Engineer: The target is a cell wall assembly protein, with this sequence: MENLLNDISEKAIKSKDFNFTPEQIKNNWLGNIPASEKQISEAENKLNIRFPADYKEFLRITNGFSAPNDVEPSFENIENIDYLKNVDEFILEAYSLVELENAIIVGGISEEQYFLLLPPKAKNEKWKYWKFANWMAGEQPFENLKEYFEDVLEFVNKKVTE

The starting minibinder is: PSEEEIERAKEIVAGLGEMVGEMLRGLEEEGDVDRLDLRRLRWMERYVERLSEQIDEEEFRRMAEELMENIKRAIDILKEKLARQ

Predicted structure:
């Protein structure tokens, strides 16, 4: 995961297709200071749910991650994540997708392109990982965060070579 | 991918086709344009590319190719208009 985020950061900053802070450019890094175990557990208690292991591993690398371009969401600091229904009250009315009812928004809160973690409904089901635009009826599912960030790196690399 | 997943993808691509068609007709008119529309078109471009990598079905391929052509045309027009504003 960490090498993948470093590669995304390096390629995105080198492309100059997007504005980054002087600190991000200097450090060649789009991430933040890691979340502490206390911050993670407090967020789990606040939302009354246990996060998937790969999202917690991501948080132990970085507490949030800035968008590498204008088509990806910025991942939130752990203090700012919430259930989607508390952030965008109209989205459940706009779309008839039962999966959105318990979705946790972990990216794009002030943006129109979200990243969602969808809790399993039964013990033997897996978490779902959705990139989801609030302006269209369509989800982009991923198996896990690694698959999502691999897709991001592929797109950033493709943009550089075009 | 299952037949149900392919039909879902076709529904999504058809809806995007209508949105891009409306955008293209609006771009024929005078007036300022919104950088938000460029961001949405770039999102659509990536989304359709990913679906096309996963789905190898003739009708879907034709729909996706037509949509991608229109998305790229809309992006080009929008970039030109934004550069003049």
């Amino acid at each position: 995961m960490e090498n993948l985020l470093n590669d995304i950061s390096e390629k995105a900053i080198k492309s100059k297709d997007f504005n980054f802070t002087p600190e991000q450019i200097k450090n060649n890094w789009l991430g933040n200071i890691p979340a502490s175990e206390k911050q993670i557990s407090e967020a789990e208690n606040k939302l009354n749910i246990r996060f998937p292991a790969d999202y917690k591993e991501f948080l132990r690398i970085t507490n949030g991650f800035s968008a590498p371009n204008d088509v990806e969401p910025s991942f939130e600091n752990i203090e700012n994540i919430d259930y989607l229904k508390n952030v965008d009250e109209f989205i459940l009315e706009a779309y008839s997708l039962v999966e959105l009812e318990n979705a946790i928004i972990v990216g794009g809160i002030s943006e129109e392109q979200y990243f969602l973690l969808l809790p399993p409904k039964a013990k033997n089901e897996k978490w779902k990982y959705w990139k989801f635009a609030n302006w269209m009826a369509g989800e982009q599912p991923f198996e896990n965060l690694k698959e999502y960030f691999e897709d991001v790196l592929e797109f950033v690399n493709k943009k550089v070579t075009e | 991918p299952s037949e149900e997943e392919i039909e879902r993808a076709k529904e999504i691509v058809a809806g995007l086709g209508e949105m891009v068609g409306e955008m293209l007709r609006g771009l024929e008119e005078e007036g300022d344009v919104d950088r938000l529309d460029l961001r949405r078109l770039r999102w659509m471009e990536r989304y359709v590319e990913r679906l096309s990598e996963q789905i190898d079905e003739e009708e879907f391929r034709r729909m996706a190719e037509e949509l991608m052509e229109n998305i790229k045309r809309a992006i080009d027009i929008l970039k030109e208009k934004l550069a003049r504003q």

Analyst: All structures and binding effects here are computational predictions, with no experimental measurements behind them.

Engineer: Tell me whether changing the binder's Arg39 to Tyr gains or loses affinity for the target.

Analyst: It loses predicted affinity. Arg39, on the binder's second helix, rests against Asp70 in a target loop, and tyrosine does too. The contacts don't explain the loss, though a positive side chain probably suits this acidic neighbor better than a neutral ring. Arg39 stays.

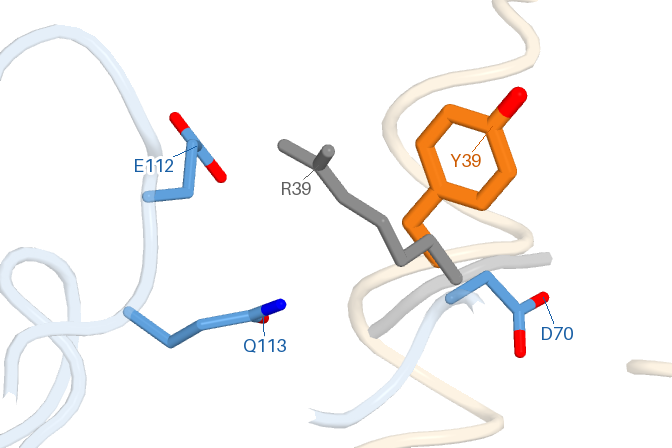
Arg39 to Tyr near the target's Asp70, Glu112 and Gln113, with the old side chain gray, the new one orange and target residues blue. Here and below, any dashes link polar atoms that lie close in one sampled model; the text goes by what most predictions agree on, which may be fewer bonds.

Engineer: If Arg50 to Trp were the only difference from the running best, would binding remain the same?

Analyst: Yes, predicted binding stays about the same. Arg50, on the second helix, forms salt bridges with the target's Glu147 and Asp151, hydrogen-bonds to the Pro141 backbone and lies against Gln140 and Phe142. Tryptophan keeps only contact with Gln140 and Pro141. Meanwhile, binder Tyr47 settles against target Glu139, and binder Glu53 is no longer close to the like-charged target Glu154. These changes may offset the lost bridges. The edit isn't kept.

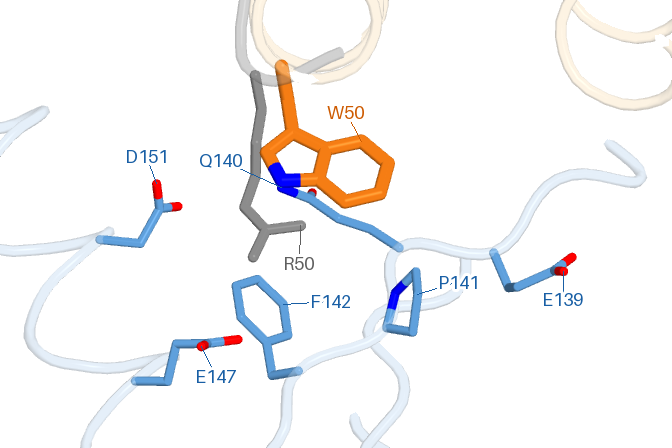
Arg50 to Trp, with target residues Glu139 through Phe142, Glu147 and Asp151.

Engineer: Explain whether Arg46 to Lys gains or loses affinity compared with the running best.

Analyst: It gains affinity in the model. Arg46, on the second helix, pairs with Asp151 and Glu154 on a target helix, hydrogen-bonds to the Asp151 backbone and touches Phe155. Lysine keeps the Asp151 salt bridge and the Phe155 contact, gives up the rest, and pairs with Glu72 in a target loop. Linking acids from separate parts of the target may outweigh its new closeness to the target's positive Lys131. This becomes the running best.

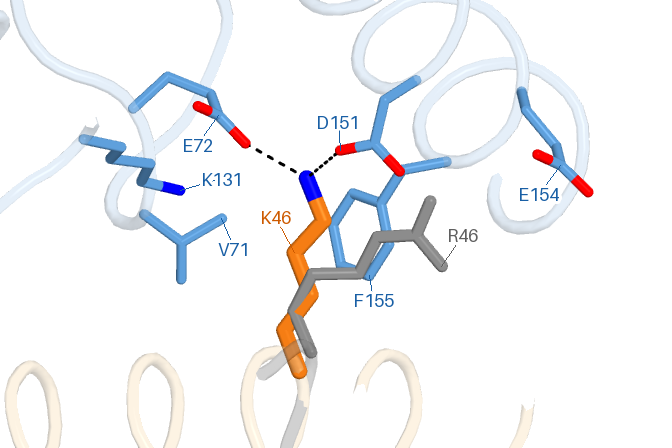
Arg46 to Lys, with the target's Glu72, Lys131, Asp151, Glu154 and Phe155.

Engineer: Does a variant with both Arg39 to Phe and Arg40 to Ala gain or lose affinity?

Analyst: It loses a great deal of predicted affinity, and the binder can't be placed reliably. In the running best, Arg39 touches target Asp70 and hydrogen-bonds to its backbone, while neighboring Arg40 forms a salt bridge with target Glu112 and leans on Trp135. Neither replacement can supply that charge or side-chain hydrogen bonding, but their separate effects are unknown. Both arginines stay.

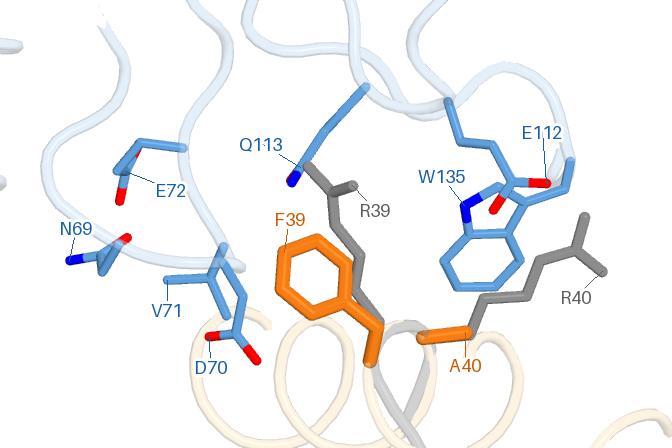
Arg39 to Phe and Arg40 to Ala, laid onto the earlier pose near the target's Asp70, Glu112 and Trp135.

Engineer: With Lys46 to Met and Arg50 to Met together, would binding remain the same?

Analyst: No, it is predicted to fall sharply, leaving no dependable binding arrangement. Lys46 pairs with the target's Glu72 and Asp151, and Arg50 with Glu147 and Asp151. Methionine offers length without charge, so this acidic patch probably goes without partners. Tryptophan at 50 was tolerated while 46 was still positive, but that doesn't tell us which edit matters more here. Neither is kept.

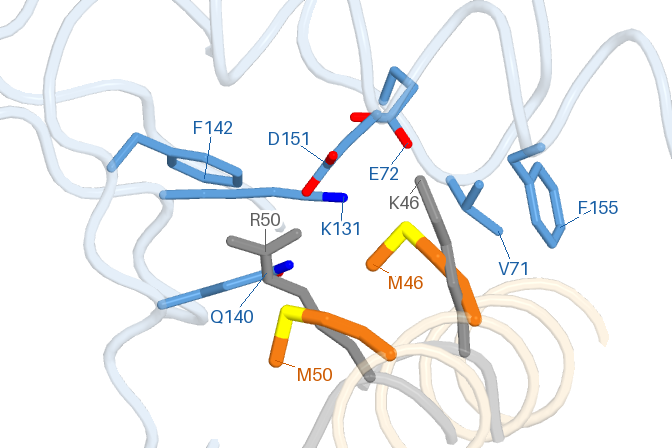
Lys46 to Met and Arg50 to Met, with the target's Glu72, Gln140, Phe142, Asp151 and Phe155.

Engineer: How does Arg42 to His compare in affinity with the running best?

Analyst: Predicted affinity is roughly conserved. Arg42, on the second helix, forms a salt bridge with target Asp70, and histidine makes a hydrogen bond to the same residue. That suggests a polar partner is enough here, even without a full charge. With no clear gain, Arg42 stays.

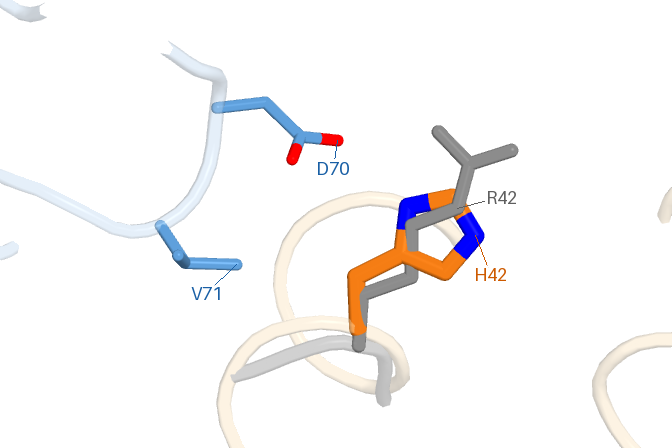
Arg42 to His beside the target's Asp70 and Val71.

Engineer: Tell me whether Met44 to Val gains or loses affinity.

Analyst: It loses affinity in the prediction. Met44, on the second helix, sits against Trp135 in a target loop, and so does valine, so the contacts offer no explanation. A shorter, branched side chain might fit a little differently in these surroundings, but that is conjecture. Met44 stays.

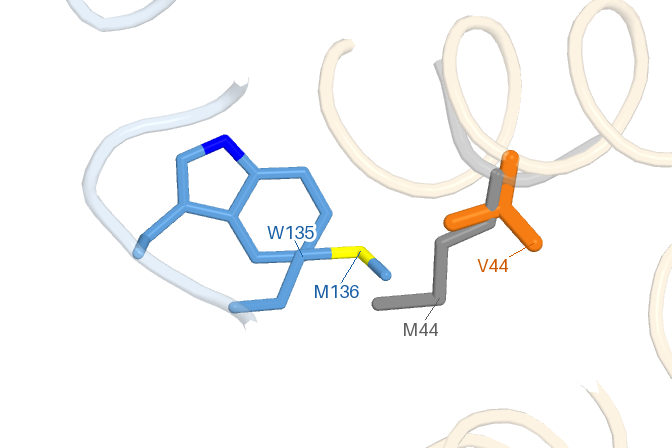
Met44 to Val beside the target's Trp135 and Met136.

Engineer: If Arg8 to Val and Arg40 to Val were the only differences, would binding remain the same?

Analyst: No, modelled binding drops steeply, and the binder's position becomes uncertain. Arg8, on the first helix, forms a salt bridge with target Glu139. Arg40 pairs with target Glu112 and touches Trp135. Short, uncharged valines can replace neither bridge. Both variants that remove Arg40 fare very poorly, but each has another edit, so its own share remains unknown. The running best is unchanged.

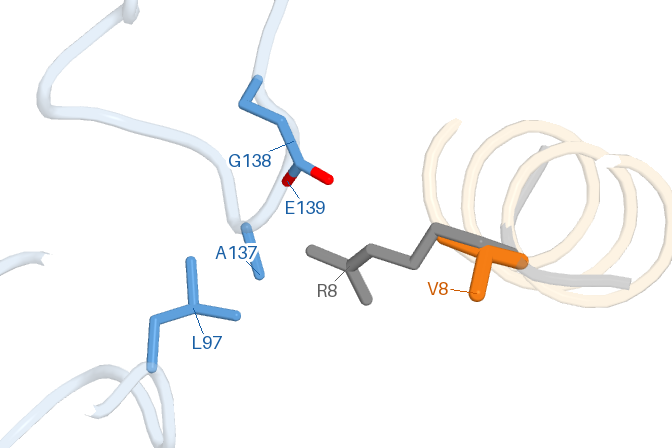
Arg8 to Val, laid onto the earlier pose near the target's Leu97, Ala137, Gly138 and Glu139.

Engineer: Explain whether Arg39 to Asn gains or loses affinity.

Analyst: It loses computed affinity. Arginine lies along target Asp70 and hydrogen-bonds to its backbone, whereas asparagine only grazes that residue. Polarity alone seems insufficient, perhaps because asparagine lacks both the reach and the charge. Arg39 stays.

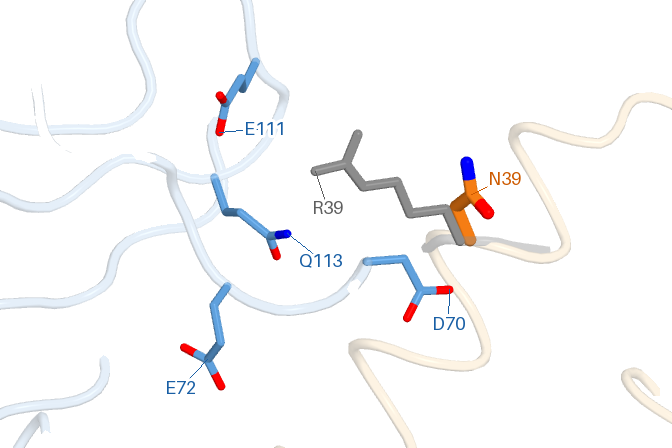
Arg39 to Asn, with the target's Asp70, Glu72, Glu111 and Gln113.

Engineer: And does Arg39 to Ile gain or lose affinity?

Analyst: Predicted affinity falls. Isoleucine still touches target Asp70 but cannot make the hydrogen bond to its backbone. Farther along the helix, binder Arg50 loses its contacts with the target's Gln140 and Phe142 and its bridge to Glu147. Aromatic, polar and aliphatic replacements at 39 all do worse, which points to a preference for arginine's long, positive side chain. It stays.

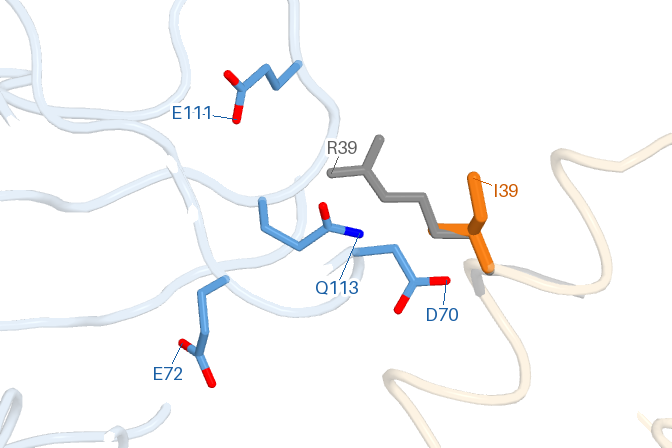
Arg39 to Ile, with the target's Asp70, Glu72, Glu111 and Gln113.

Engineer: If Arg8 to Lys were the only difference, would binding remain the same?

Analyst: No, it is expected to decrease. Lysine preserves the salt bridge with target Glu139, and binder Arg42 even gains contact with target Asp70, so the contacts don't account for the decline. Arginine's broader charged group may hold the glutamate better. Arg8 stays.

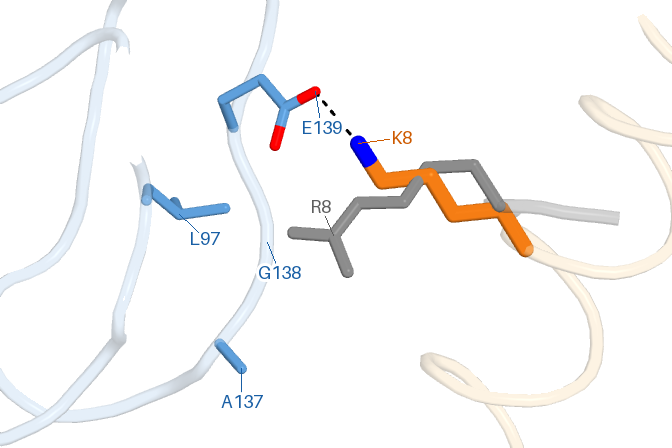
Arg8 to Lys near the target's Leu97, Ala137, Gly138 and Glu139.

Engineer: Explain whether Trp43 to Tyr gains or loses affinity compared with the running best.

Analyst: It gains predicted affinity. Trp43, on the second helix, nestles among the target's Val71, Gln113, Lys131, Ala133, Trp135 and Met136, where strands meet loops. Tyrosine touches all the same residues, though it loses a hydrogen bond to Gln113. New contacts appear nearby, between binder Arg40 and target Glu112, binder Arg42 and target Asp70, and binder Tyr47 and target Met136. The smaller ring may let the helix sit more snugly. Tyr43 joins Lys46 in the running best.

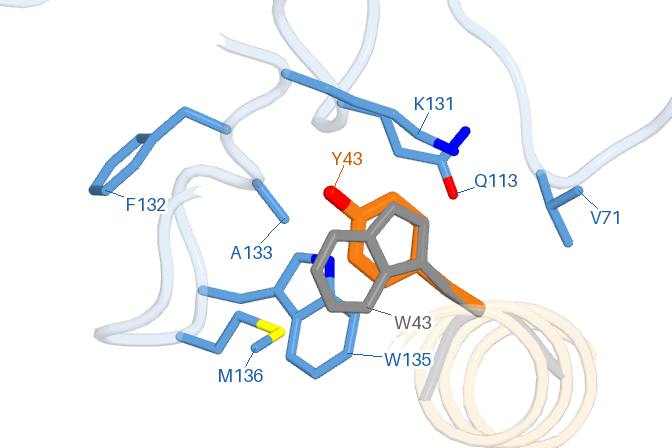
Trp43 to Tyr among the target's Val71, Gln113, Lys131, Ala133, Trp135 and Met136.

Engineer: Tell me whether Glu49 to Pro gains or loses affinity.

Analyst: The model has it losing affinity. Glu49 forms a salt bridge with Lys158 on a target helix, while proline makes no lasting contact. Binder Arg39 gains a hydrogen bond to target Gln113, but binder Arg40 lies less closely against target Glu112. Proline also lacks the backbone hydrogen that a helix needs, so the cost could come from distorting the second helix as well as losing the bridge. Glu49 stays.

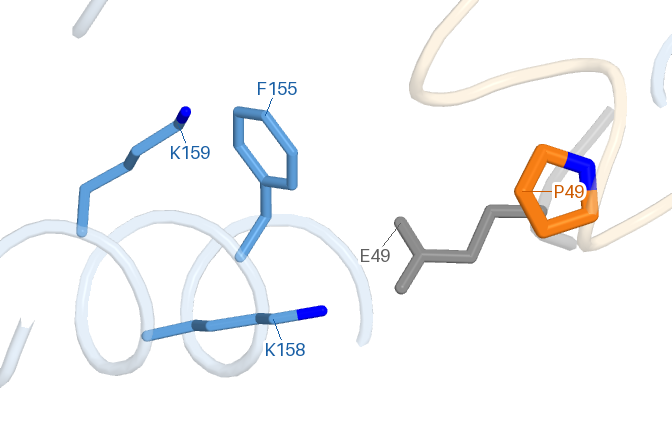
Glu49 to Pro near the target's Phe155, Lys158 and Lys159.

Engineer: With Leu36 to Ala and Tyr47 to Phe together, would binding remain the same?

Analyst: No, predicted binding increases. Both sit on the second helix. Leu36 only brushes target Glu112, and alanine has no persistent contact. Phenylalanine gives up tyrosine's hydrogen bond to the target's Glu139 backbone but lies along Met136, Gly138, Glu139 and Gln140. Binder Arg39 trades its hydrogen bond to the Asp70 backbone for a salt bridge with Glu112, and binder Arg42 loses some contact with Asp70. Alanine may make room for Arg39, or the plain ring may suit the loop, but neither edit can be credited alone. Both are carried forward.

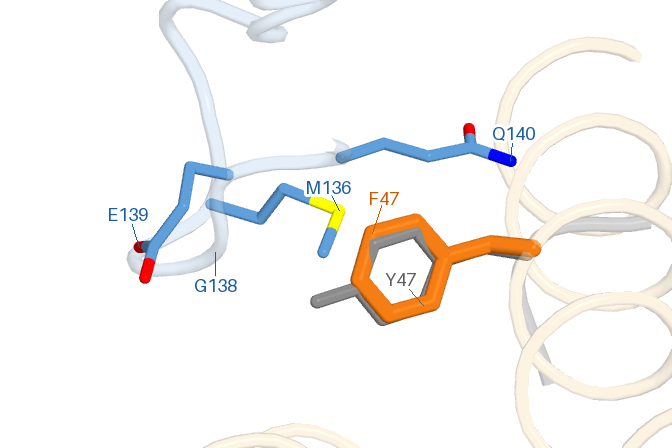
Tyr47 to Phe against the target's Met136, Gly138, Glu139 and Gln140.

Engineer: Does Met44 to Val gain or lose affinity compared with this running best?

Analyst: Neither; predicted affinity is about the same. Both side chains again touch target Trp135. The same edit was unfavorable before positions 36, 43 and 47 changed, so its effect may depend on its neighbors, although the contacts don't show how. Met44 stays.

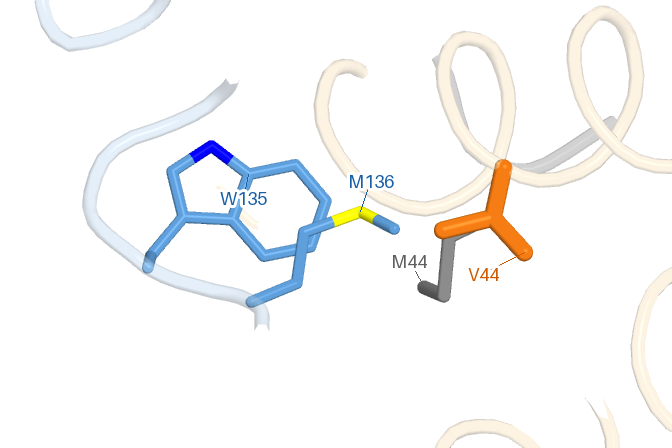
Met44 to Val, with the target's Trp135 and Met136.

Engineer: Tell me whether Leu16 to Phe gains or loses affinity.

Analyst: It suffers a large predicted loss. Leu16, on the first helix, rests on target Met136. Phenylalanine does too, but binder Arg50 pulls away from the target's Gln140, Phe142 and Glu147 and gains a salt bridge with Glu154. The bulkier ring may shift how the helices sit, disturbing distant contacts. Leu16 stays.

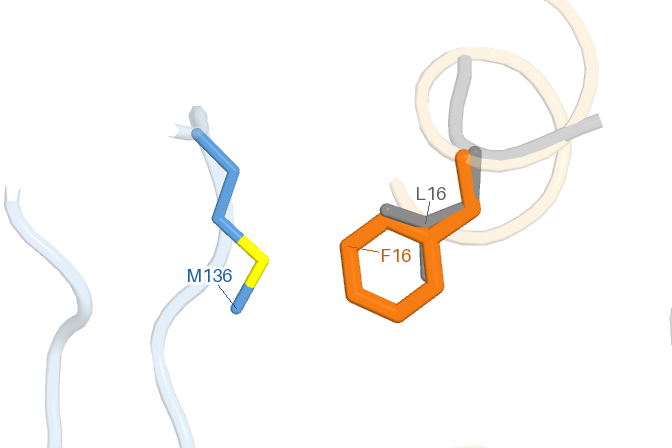
Leu16 to Phe beside the target's Met136.

Engineer: Which design is best overall, and what does this target want from a binder?

Analyst: The best carries Leu36 to Ala, Trp43 to Tyr, Arg46 to Lys and Tyr47 to Phe. It is predicted to bind far better than the start, with a confidently modelled interface. Its sequence is: PSEEEIERAKEIVAGLGEMVGEMLRGLEEEGDVDRADLRRLRYMEKFVERLSEQIDEEEFRRMAEELMENIKRAIDILKEKLARQ

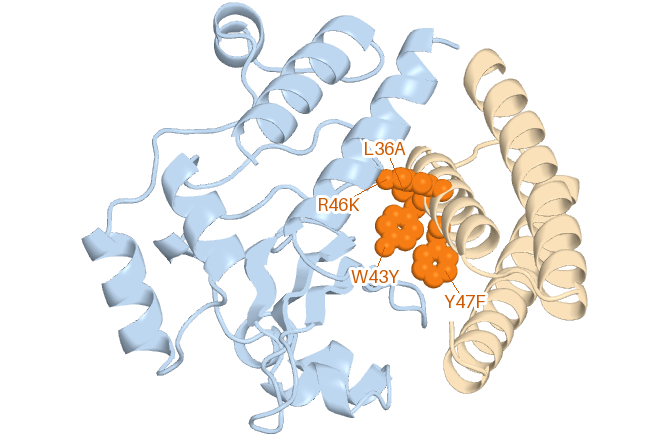
The whole final complex, with the target pale blue, the binder pale orange and side chains that differ from the start as orange spheres.

Analyst: The predictions favor a closely fitted hydrophobic center surrounded by positive charges. In the center, binder Tyr43 sits among the target's strands and loops, now hydrogen-bonding to the Ala133 backbone. Binder Ile12, Leu16, Met19, Met44 and Phe47 cover the target loop from Trp135 to Gln140. Extra bulk isn't necessarily useful, as tyrosine beats tryptophan at 43 and leucine beats phenylalanine at 16. Phe47 and Ala36 are supported only as a pair.

Around that center, the target's acids favor Arg8 at Glu139, Arg39 at Asp70 and Glu112, Arg40 at Glu112, Lys46 at Glu72 and Asp151, and Arg50 at Glu147 and Asp151. Arginine and lysine aren't interchangeable, with arginine preferred at 8 and lysine at 46. There is some latitude for histidine at 42 and, in certain backgrounds, tryptophan at 50 or valine at 44. The predictions argue against neutral replacements at 39, removing these positive charges in pairs, enlarging Leu16 to an aromatic ring, and putting proline at 49 within the binding helix.